Nanobody design against a death-on-curing family toxin

The starting design was a 112-residue nanobody set against a mostly helical face of a type II toxin-antitoxin system death-on-curing family toxin from Pseudomonadota.

Starting design: EVQLVESGGGLVQAGGSLRLSCVASGISIKGYMLAWYRQPPGNERDWVATILLKWTFYADSVKGRFTVSRDNAKNTLYLQMNSLEPEDTATYYCWDTWNKIWGQGTLVTVSS

Target, possibly one domain of the toxin: MNYLSLDELIDLHHAIISVSGGLAGVRDIGVLESILIHIQNEDYYPDLVAKLSHLMYAINKSHAFNDGNKRTSIMAGVYFLLKNGWEEDLVEAFAESMENVAVDIAANTISKETLEILIMFALSKT

Modelled complex:
């Protein structure tokens, strides 16, 4: 399992903010480090779906970046899948399917458990 | 070893165009987040553009003038630079965050 580094996540966020606008920078770097370390724990996050679900949910909800948390959560998930050998076309379709899901997470209208189910379905469409 | 080698720099008049190339070896660029940076003379290295799959991102100073792209078959990252201005004068570098590798750089000089 290939994981994102903190540097990769920050670089990704920086690129995202340059397009979307909003306030750049990291509000809480320790939260980001915690997210990236925790998903490596096989006891709590035993498979790709569990790891990916936590990564995307936690980035979205944590407010660790000043702005762009929704978009960064999606693109972090995209990059995680790519680093683990997923096909480009499937990963692009996954990102599109997650656009409204990320909004719903931020609005507290879906749970982490619901996100996990949605991710499982999106990845099983091969 | 992973290497990135930039080329295509040179002297161009303001309003002109150049295409930079960054050829990767030791890795496939497929699925990597790759970027262009530039270092103006006597200044810090500034971010220019990033590509991840079909998604491209640009610094405000180059939006609408520069286009980043890649060719997976040639293992090459490109930067198409149009409507060049003297402020674009810099050494241009490609960057791979995953392997933490910079290229050697290619110098672009834009004369007025």

Residues were numbered sequentially along each chain, not by an antibody scheme. The binder's CDR2 supplied much of the interface. Its Leu52, Leu53 and Trp55 covered a largely hydrophobic patch formed by target Met75, Val78, Tyr79, Leu82, Val91 and Ala95, bordered by Glu88 and Glu92. Binder Phe57 and framework Trp47 lay against a second patch around target Ala15, while CDR1 and CDR3 reached several charged residues.

All structures and outcomes below reflect how a predictive model saw the complex, and none was measured at the bench.

Round 1. T97V changed a CDR3 threonine that rested against target Glu8 and hydrogen-bonded to Asp11. Predicted binding was weaker, so the start remained the working design. The variant could not be placed reliably. Valine has a similar size but no hydroxyl, which probably mattered beside these acidic residues.

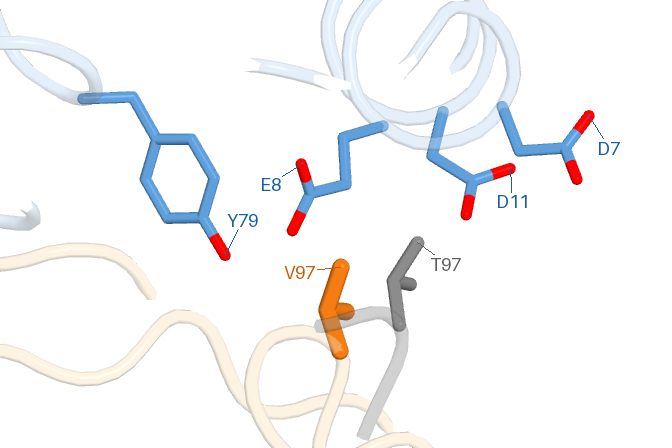
T97V, with the old side chain in gray, the new one in orange, and target Asp7, Glu8, Asp11 and Tyr79 in blue. Throughout, dashed lines are the polar contacts of just the one model drawn; the text follows the consensus of the predictions, so the two can differ.

Round 2. Y32H replaced a CDR1 tyrosine that only grazed target Tyr79. Predicted binding became much stronger, and the change was kept. His32 made no consistent contact, while target Glu88 traded a salt bridge with binder Arg70 for a hydrogen bond with binder Asn72. These contacts did not explain so large a gain.

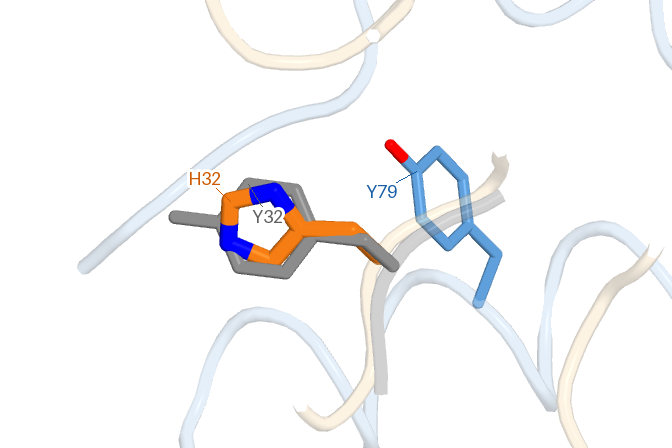
Y32H beside target Tyr79.

Round 3. L52S altered the CDR2 leucine lying against target Tyr79 and Leu82. The result was much weaker predicted binding, and leucine stayed. No dependable binding position emerged. Serine was probably too small and polar to cover this hydrophobic surface.

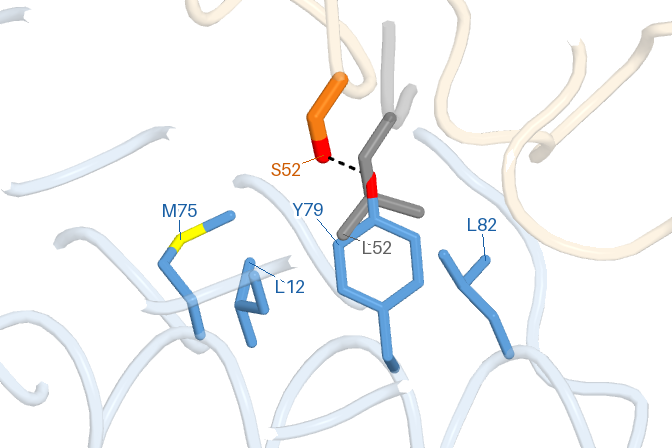
L52S with target Leu12, Met75, Tyr79 and Leu82.

Round 4. L53R put arginine where leucine had touched target Leu82, Glu88, Val91 and Glu92. Binding was predicted to be far weaker, and the change was dropped. The nanobody's placement became uncertain. Despite the nearby glutamates, the site seemed to need compact nonpolar packing more than a long, charged side chain.

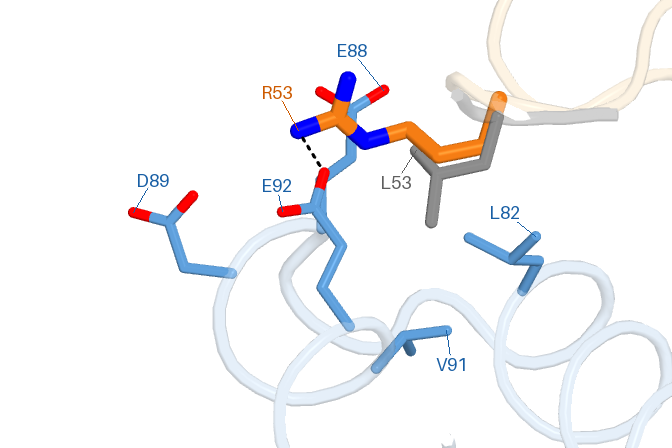
L53R among target Leu82, Glu88, Val91 and Glu92.

Round 5. W55L exchanged the CDR2 tryptophan that spanned target Met75, Val78, Glu92 and Ala95. With predicted binding much weaker, the working design stood. The model found no convincing arrangement, suggesting that a smaller hydrophobic residue could not replace the broad indole ring.

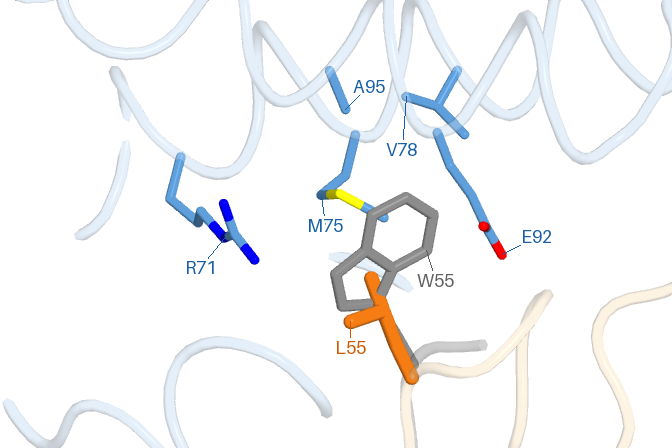
W55L with target Met75, Val78, Glu92 and Ala95.

Round 6. M33K and W98D came together. Binder Met33 in CDR1 had touched target Glu8, Leu12 and Tyr79, and binder Trp98 in CDR3 had touched target Lys83. The pair weakened predicted binding and was set aside. Lys33 kept only the Tyr79 contact, and Asp98 hydrogen-bonded to that same target residue. Lost packing may have outweighed new polar contacts here and elsewhere, though neither change was tested alone.

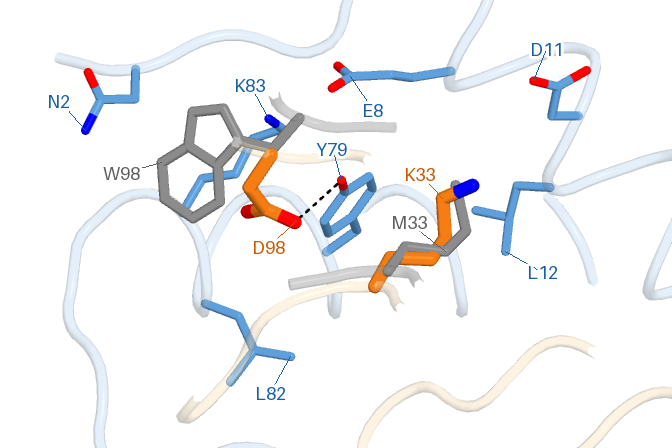
M33K and W98D near target Glu8, Leu12, Tyr79 and Lys83.

Round 7. F57N was paired with W98Y. Binder Phe57 had covered target Ala15, Ile16 and Val19, while binder Trp98 leaned on target Lys83. Predicted binding came out far weaker, and neither change was kept. Tyr98 still met target Lys83. Asn57 touched target Ala15 and hydrogen-bonded to its backbone, but no longer reached Ile16 or Val19. Reduced hydrophobic cover was a plausible cause, although W98Y could have contributed.

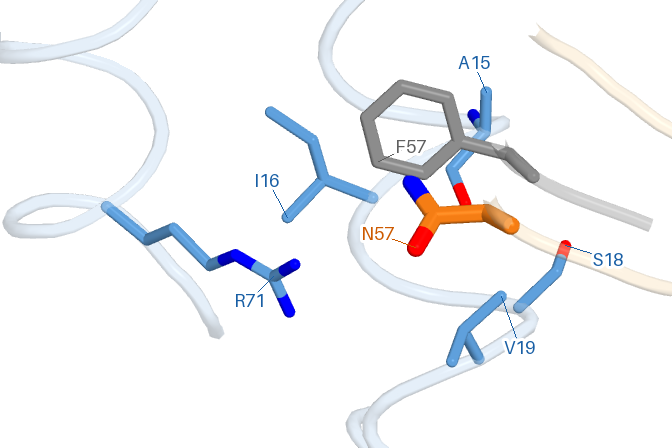
F57N beside target Ala15, Ile16 and Val19.

Round 8. F57Y added a hydroxyl to the ring over target Ala15, Ile16 and Val19. This gave stronger predicted binding and entered the working design. Tyr57 touched the same residues. Its hydroxyl may have suited a partly exposed position, but no new hydrogen bond accounted for the gain.

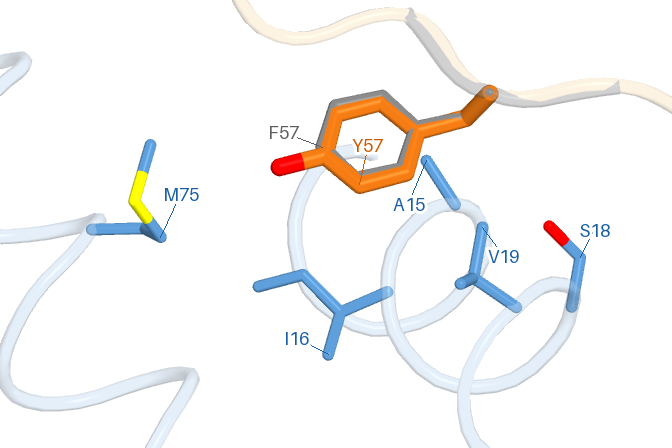
F57Y beside target Ala15, Ile16 and Val19.

Round 9. G31D and T50W changed a CDR1 glycine that brushed target Tyr79 and Leu82, and a CDR2 threonine that met target Ala15. Much weaker predicted binding ruled out the pair. No reliable complex was obtained. Tryptophan may have crowded the interface, or aspartate may have been repelled by target Glu88.

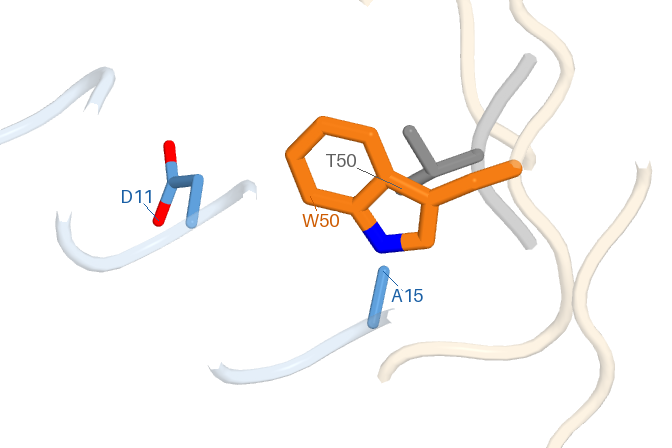
T50W near target Asp11 and Ala15.

Round 10. W55Q and W98T replaced two tryptophans, the first against target Met75, Val78, Glu92 and Ala95, the second against target Asn2 and Lys83. Predicted binding was much weaker, so both tryptophans stayed. Gln55 hydrogen-bonded to target Arg71 but packed only against Met75, and Thr98 hydrogen-bonded to target Tyr79. The new bonds apparently could not repay the lost aromatic surface, consistent with round 5.

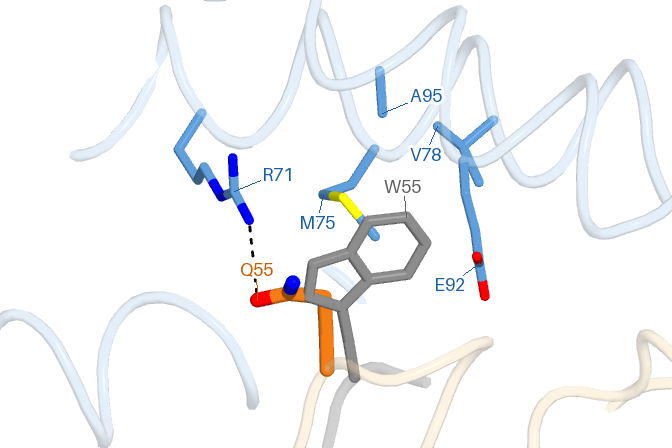
W55Q with target Arg71, Met75, Val78, Glu92 and Ala95.

Round 11. G31A and M33Y both fell in CDR1. The glycine had lightly touched target Tyr79 and Leu82, and the methionine had contacted target Glu8, Leu12 and Tyr79. The variant was predicted to bind far more weakly and was discarded. Ala31 gained a backbone hydrogen bond to target Glu88. Tyr33 hydrogen-bonded to the backbone of target Asp11 and Leu12 but left Glu8. The contacts offered no clear explanation, though added bulk might have strained the loop.

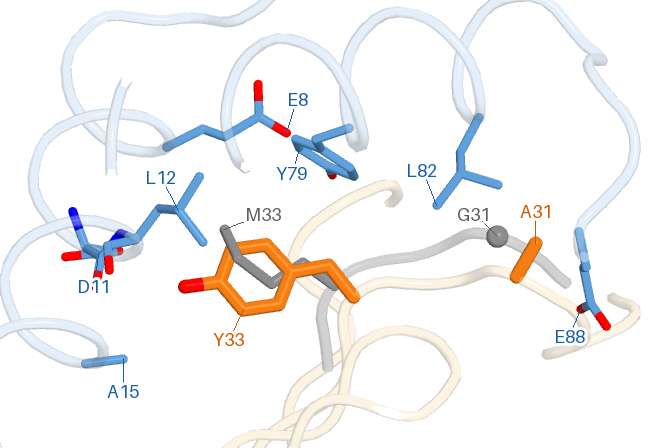
M33Y and G31A with target Asp11, Leu12, Tyr79 and Glu88.

Round 12. L53V accompanied N99D. Binder Leu53 had touched target Leu82, Glu88, Val91 and Glu92, whereas Asn99 in CDR3 had no lasting contact. Predicted binding strengthened, and both changes were carried forward. Val53 kept all its partners except Val91, and Asp99 still had none. Hydrogen bonds appeared from the binder's Gly31 backbone to target Glu88 and from binder Lys63 to target Ser18, while target Val19 passed from binder Tyr57 to Trp47. The smaller valine may have let the nanobody settle differently, but its effect could not be separated from that of Asp99.

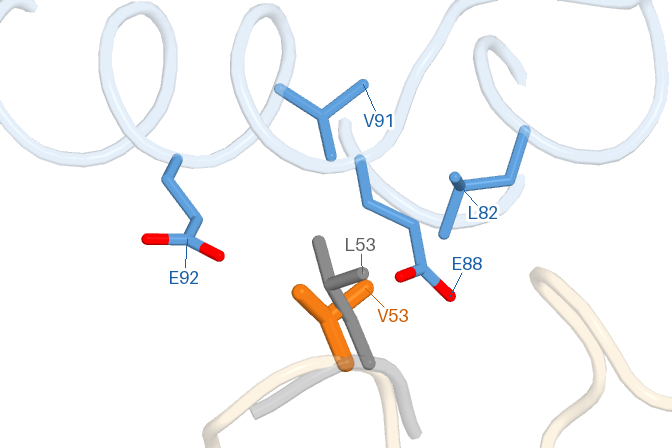
L53V among target Leu82, Glu88, Val91 and Glu92.

Round 13. L52F and T97I replaced the leucine against target Tyr79 and Leu82 and the threonine against target Glu8. Far weaker predicted binding left the working design unchanged. Phe52 additionally reached target Leu12, Met75 and Val78, and Ile97 shifted to target Asp11. However, binder Val53 lost target Leu82, and binder Tyr58 and Lys63 lost their hydrogen bonds to target Ser18. The larger ring may have displaced its neighbours, and losing the Thr97 hydroxyl may also have hurt.

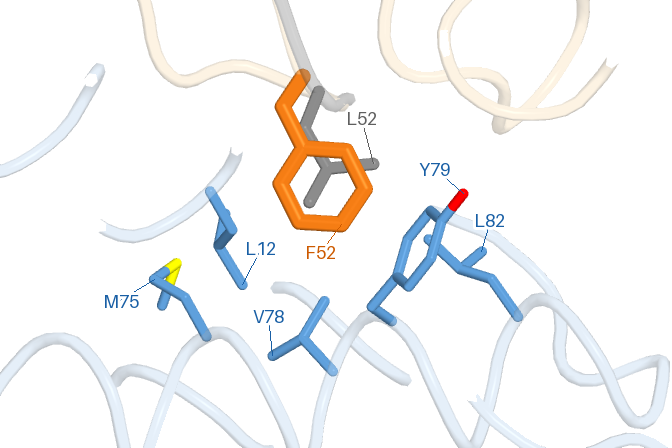
L52F with target Leu12, Met75, Val78, Tyr79 and Leu82.

Round 14. L52W alone changed the leucine resting on target Tyr79 and Leu82. Predicted binding was much weaker, and leucine was retained. Trp52 also reached target Leu12, Met75 and Val78, but binder Met33 lost target Tyr79, and binder Trp47 and Thr50 lost target Ala15. Extra bulk here seemed to gain local contact at the expense of the surrounding fit.

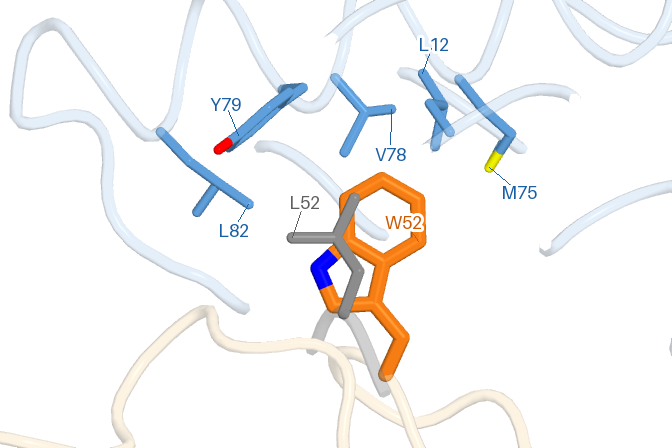
L52W with target Leu12, Met75, Val78, Tyr79 and Leu82.

Round 15. L52F was combined with K100Y. The leucine had met target Tyr79 and Leu82, and the CDR3 lysine had hydrogen-bonded to target Ser5. The pair made predicted binding much weaker and was not kept. Tyr100 preserved the bond and touched target Asp7. Phe52 spread as in round 13, with the same losses at target Leu82 and Ser18. That repetition pointed toward the phenylalanine, without isolating it.

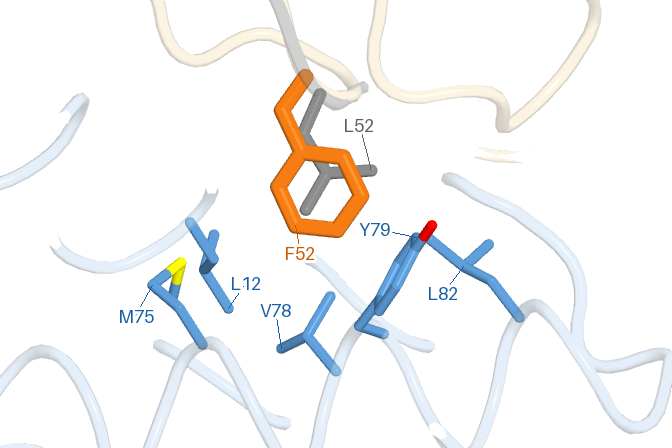
L52F amid target Leu12, Met75, Val78, Tyr79 and Leu82.

Round 16. K30L changed a CDR1 lysine that formed a salt bridge with target Glu87 and lay against Glu88. Binding was computed to be far weaker, so lysine stayed. Leu30 still touched target Glu88 but could not form the bridge. This acidic edge probably favored a positive charge.

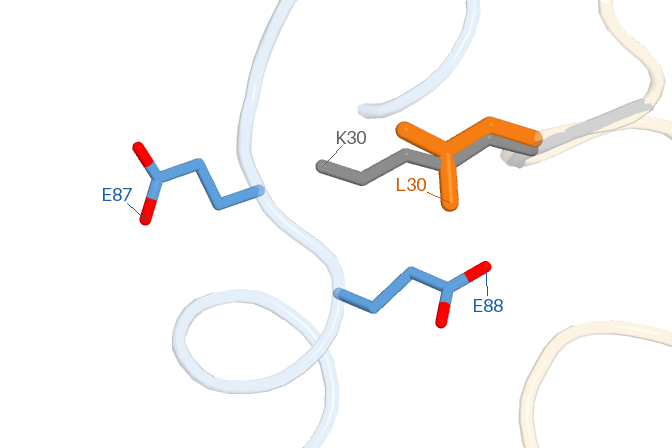
K30L beside target Glu87 and Glu88.

Round 17. V53I and Y57R altered the valine against target Leu82, Glu88 and Glu92 and the tyrosine against target Ala15 and Ile16. Predicted binding weakened sharply, and both changes were dropped. The model could not settle on a placement. Arginine may have suited the nonpolar patch poorly, as asparagine seemed to, although isoleucine could have shared the blame.

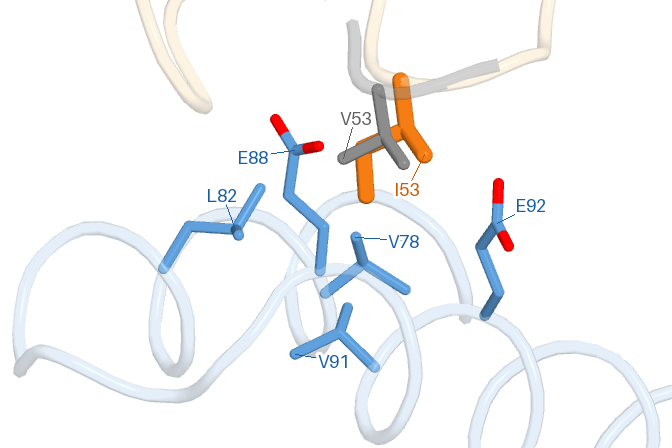
V53I among target Leu82, Glu88, Val91 and Glu92.

Round 18. L52I swapped the leucine against target Tyr79 and Leu82 for its isomer. Predicted binding was about the same, and the working design kept leucine. Ile52 held both contacts, though binder Arg70 lost a salt bridge to target Glu88. Matching size and hydrophobicity probably made the exchange tolerable.

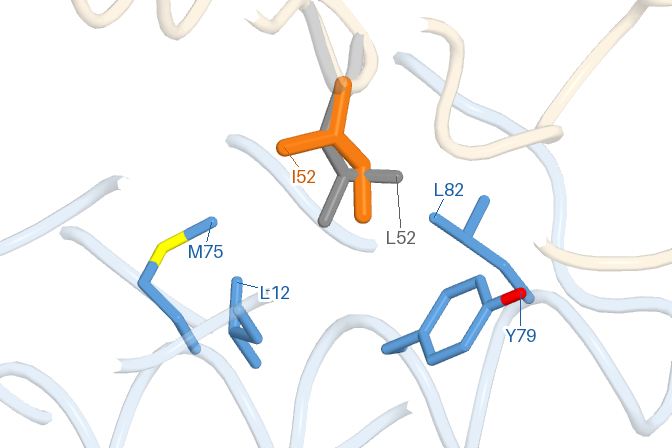
L52I with target Leu12, Met75, Tyr79 and Leu82.

The best design came from round 12 and carried Y32H, L53V, F57Y and N99D. Its predicted binding was much stronger than the start's, and its interface was modelled with confidence.

Final design: EVQLVESGGGLVQAGGSLRLSCVASGISIKGHMLAWYRQPPGNERDWVATILVKWTYYADSVKGRFTVSRDNAKNTLYLQMNSLEPEDTATYYCWDTWDKIWGQGTLVTVSS

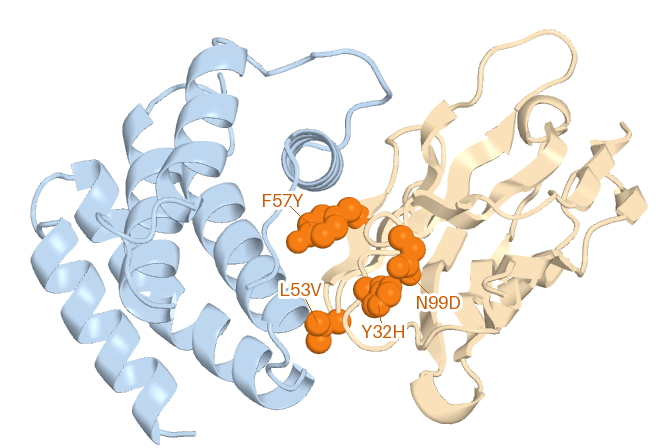
The final complex, with the target in pale blue, the binder in pale orange and the side chains that differ from the start as orange spheres.

Against this target, the predictions favored a closely fitted, hydrophobic CDR2. That meant leucine or isoleucine at binder position 52 against target Tyr79 and Leu82, a compact nonpolar residue such as valine at 53, and tryptophan at 55 over target Met75 and Val78. Binder position 57 did best with an aromatic ring, preferably tyrosine, over target Ala15 and Ile16.

Around that core, the predictions favored binder Lys30 beside target Glu87, binder Thr97 near target Glu8, and binder His32, for reasons the contacts did not reveal. Binder Met33 and Trp98 looked worth keeping, though they were only changed in pairs. The changes to avoid were polar or charged replacements in the hydrophobic core, aromatic bulk at binder position 52, and nonpolar replacements at 30 and 97. New contacts often failed to improve predicted binding when existing packing was lost.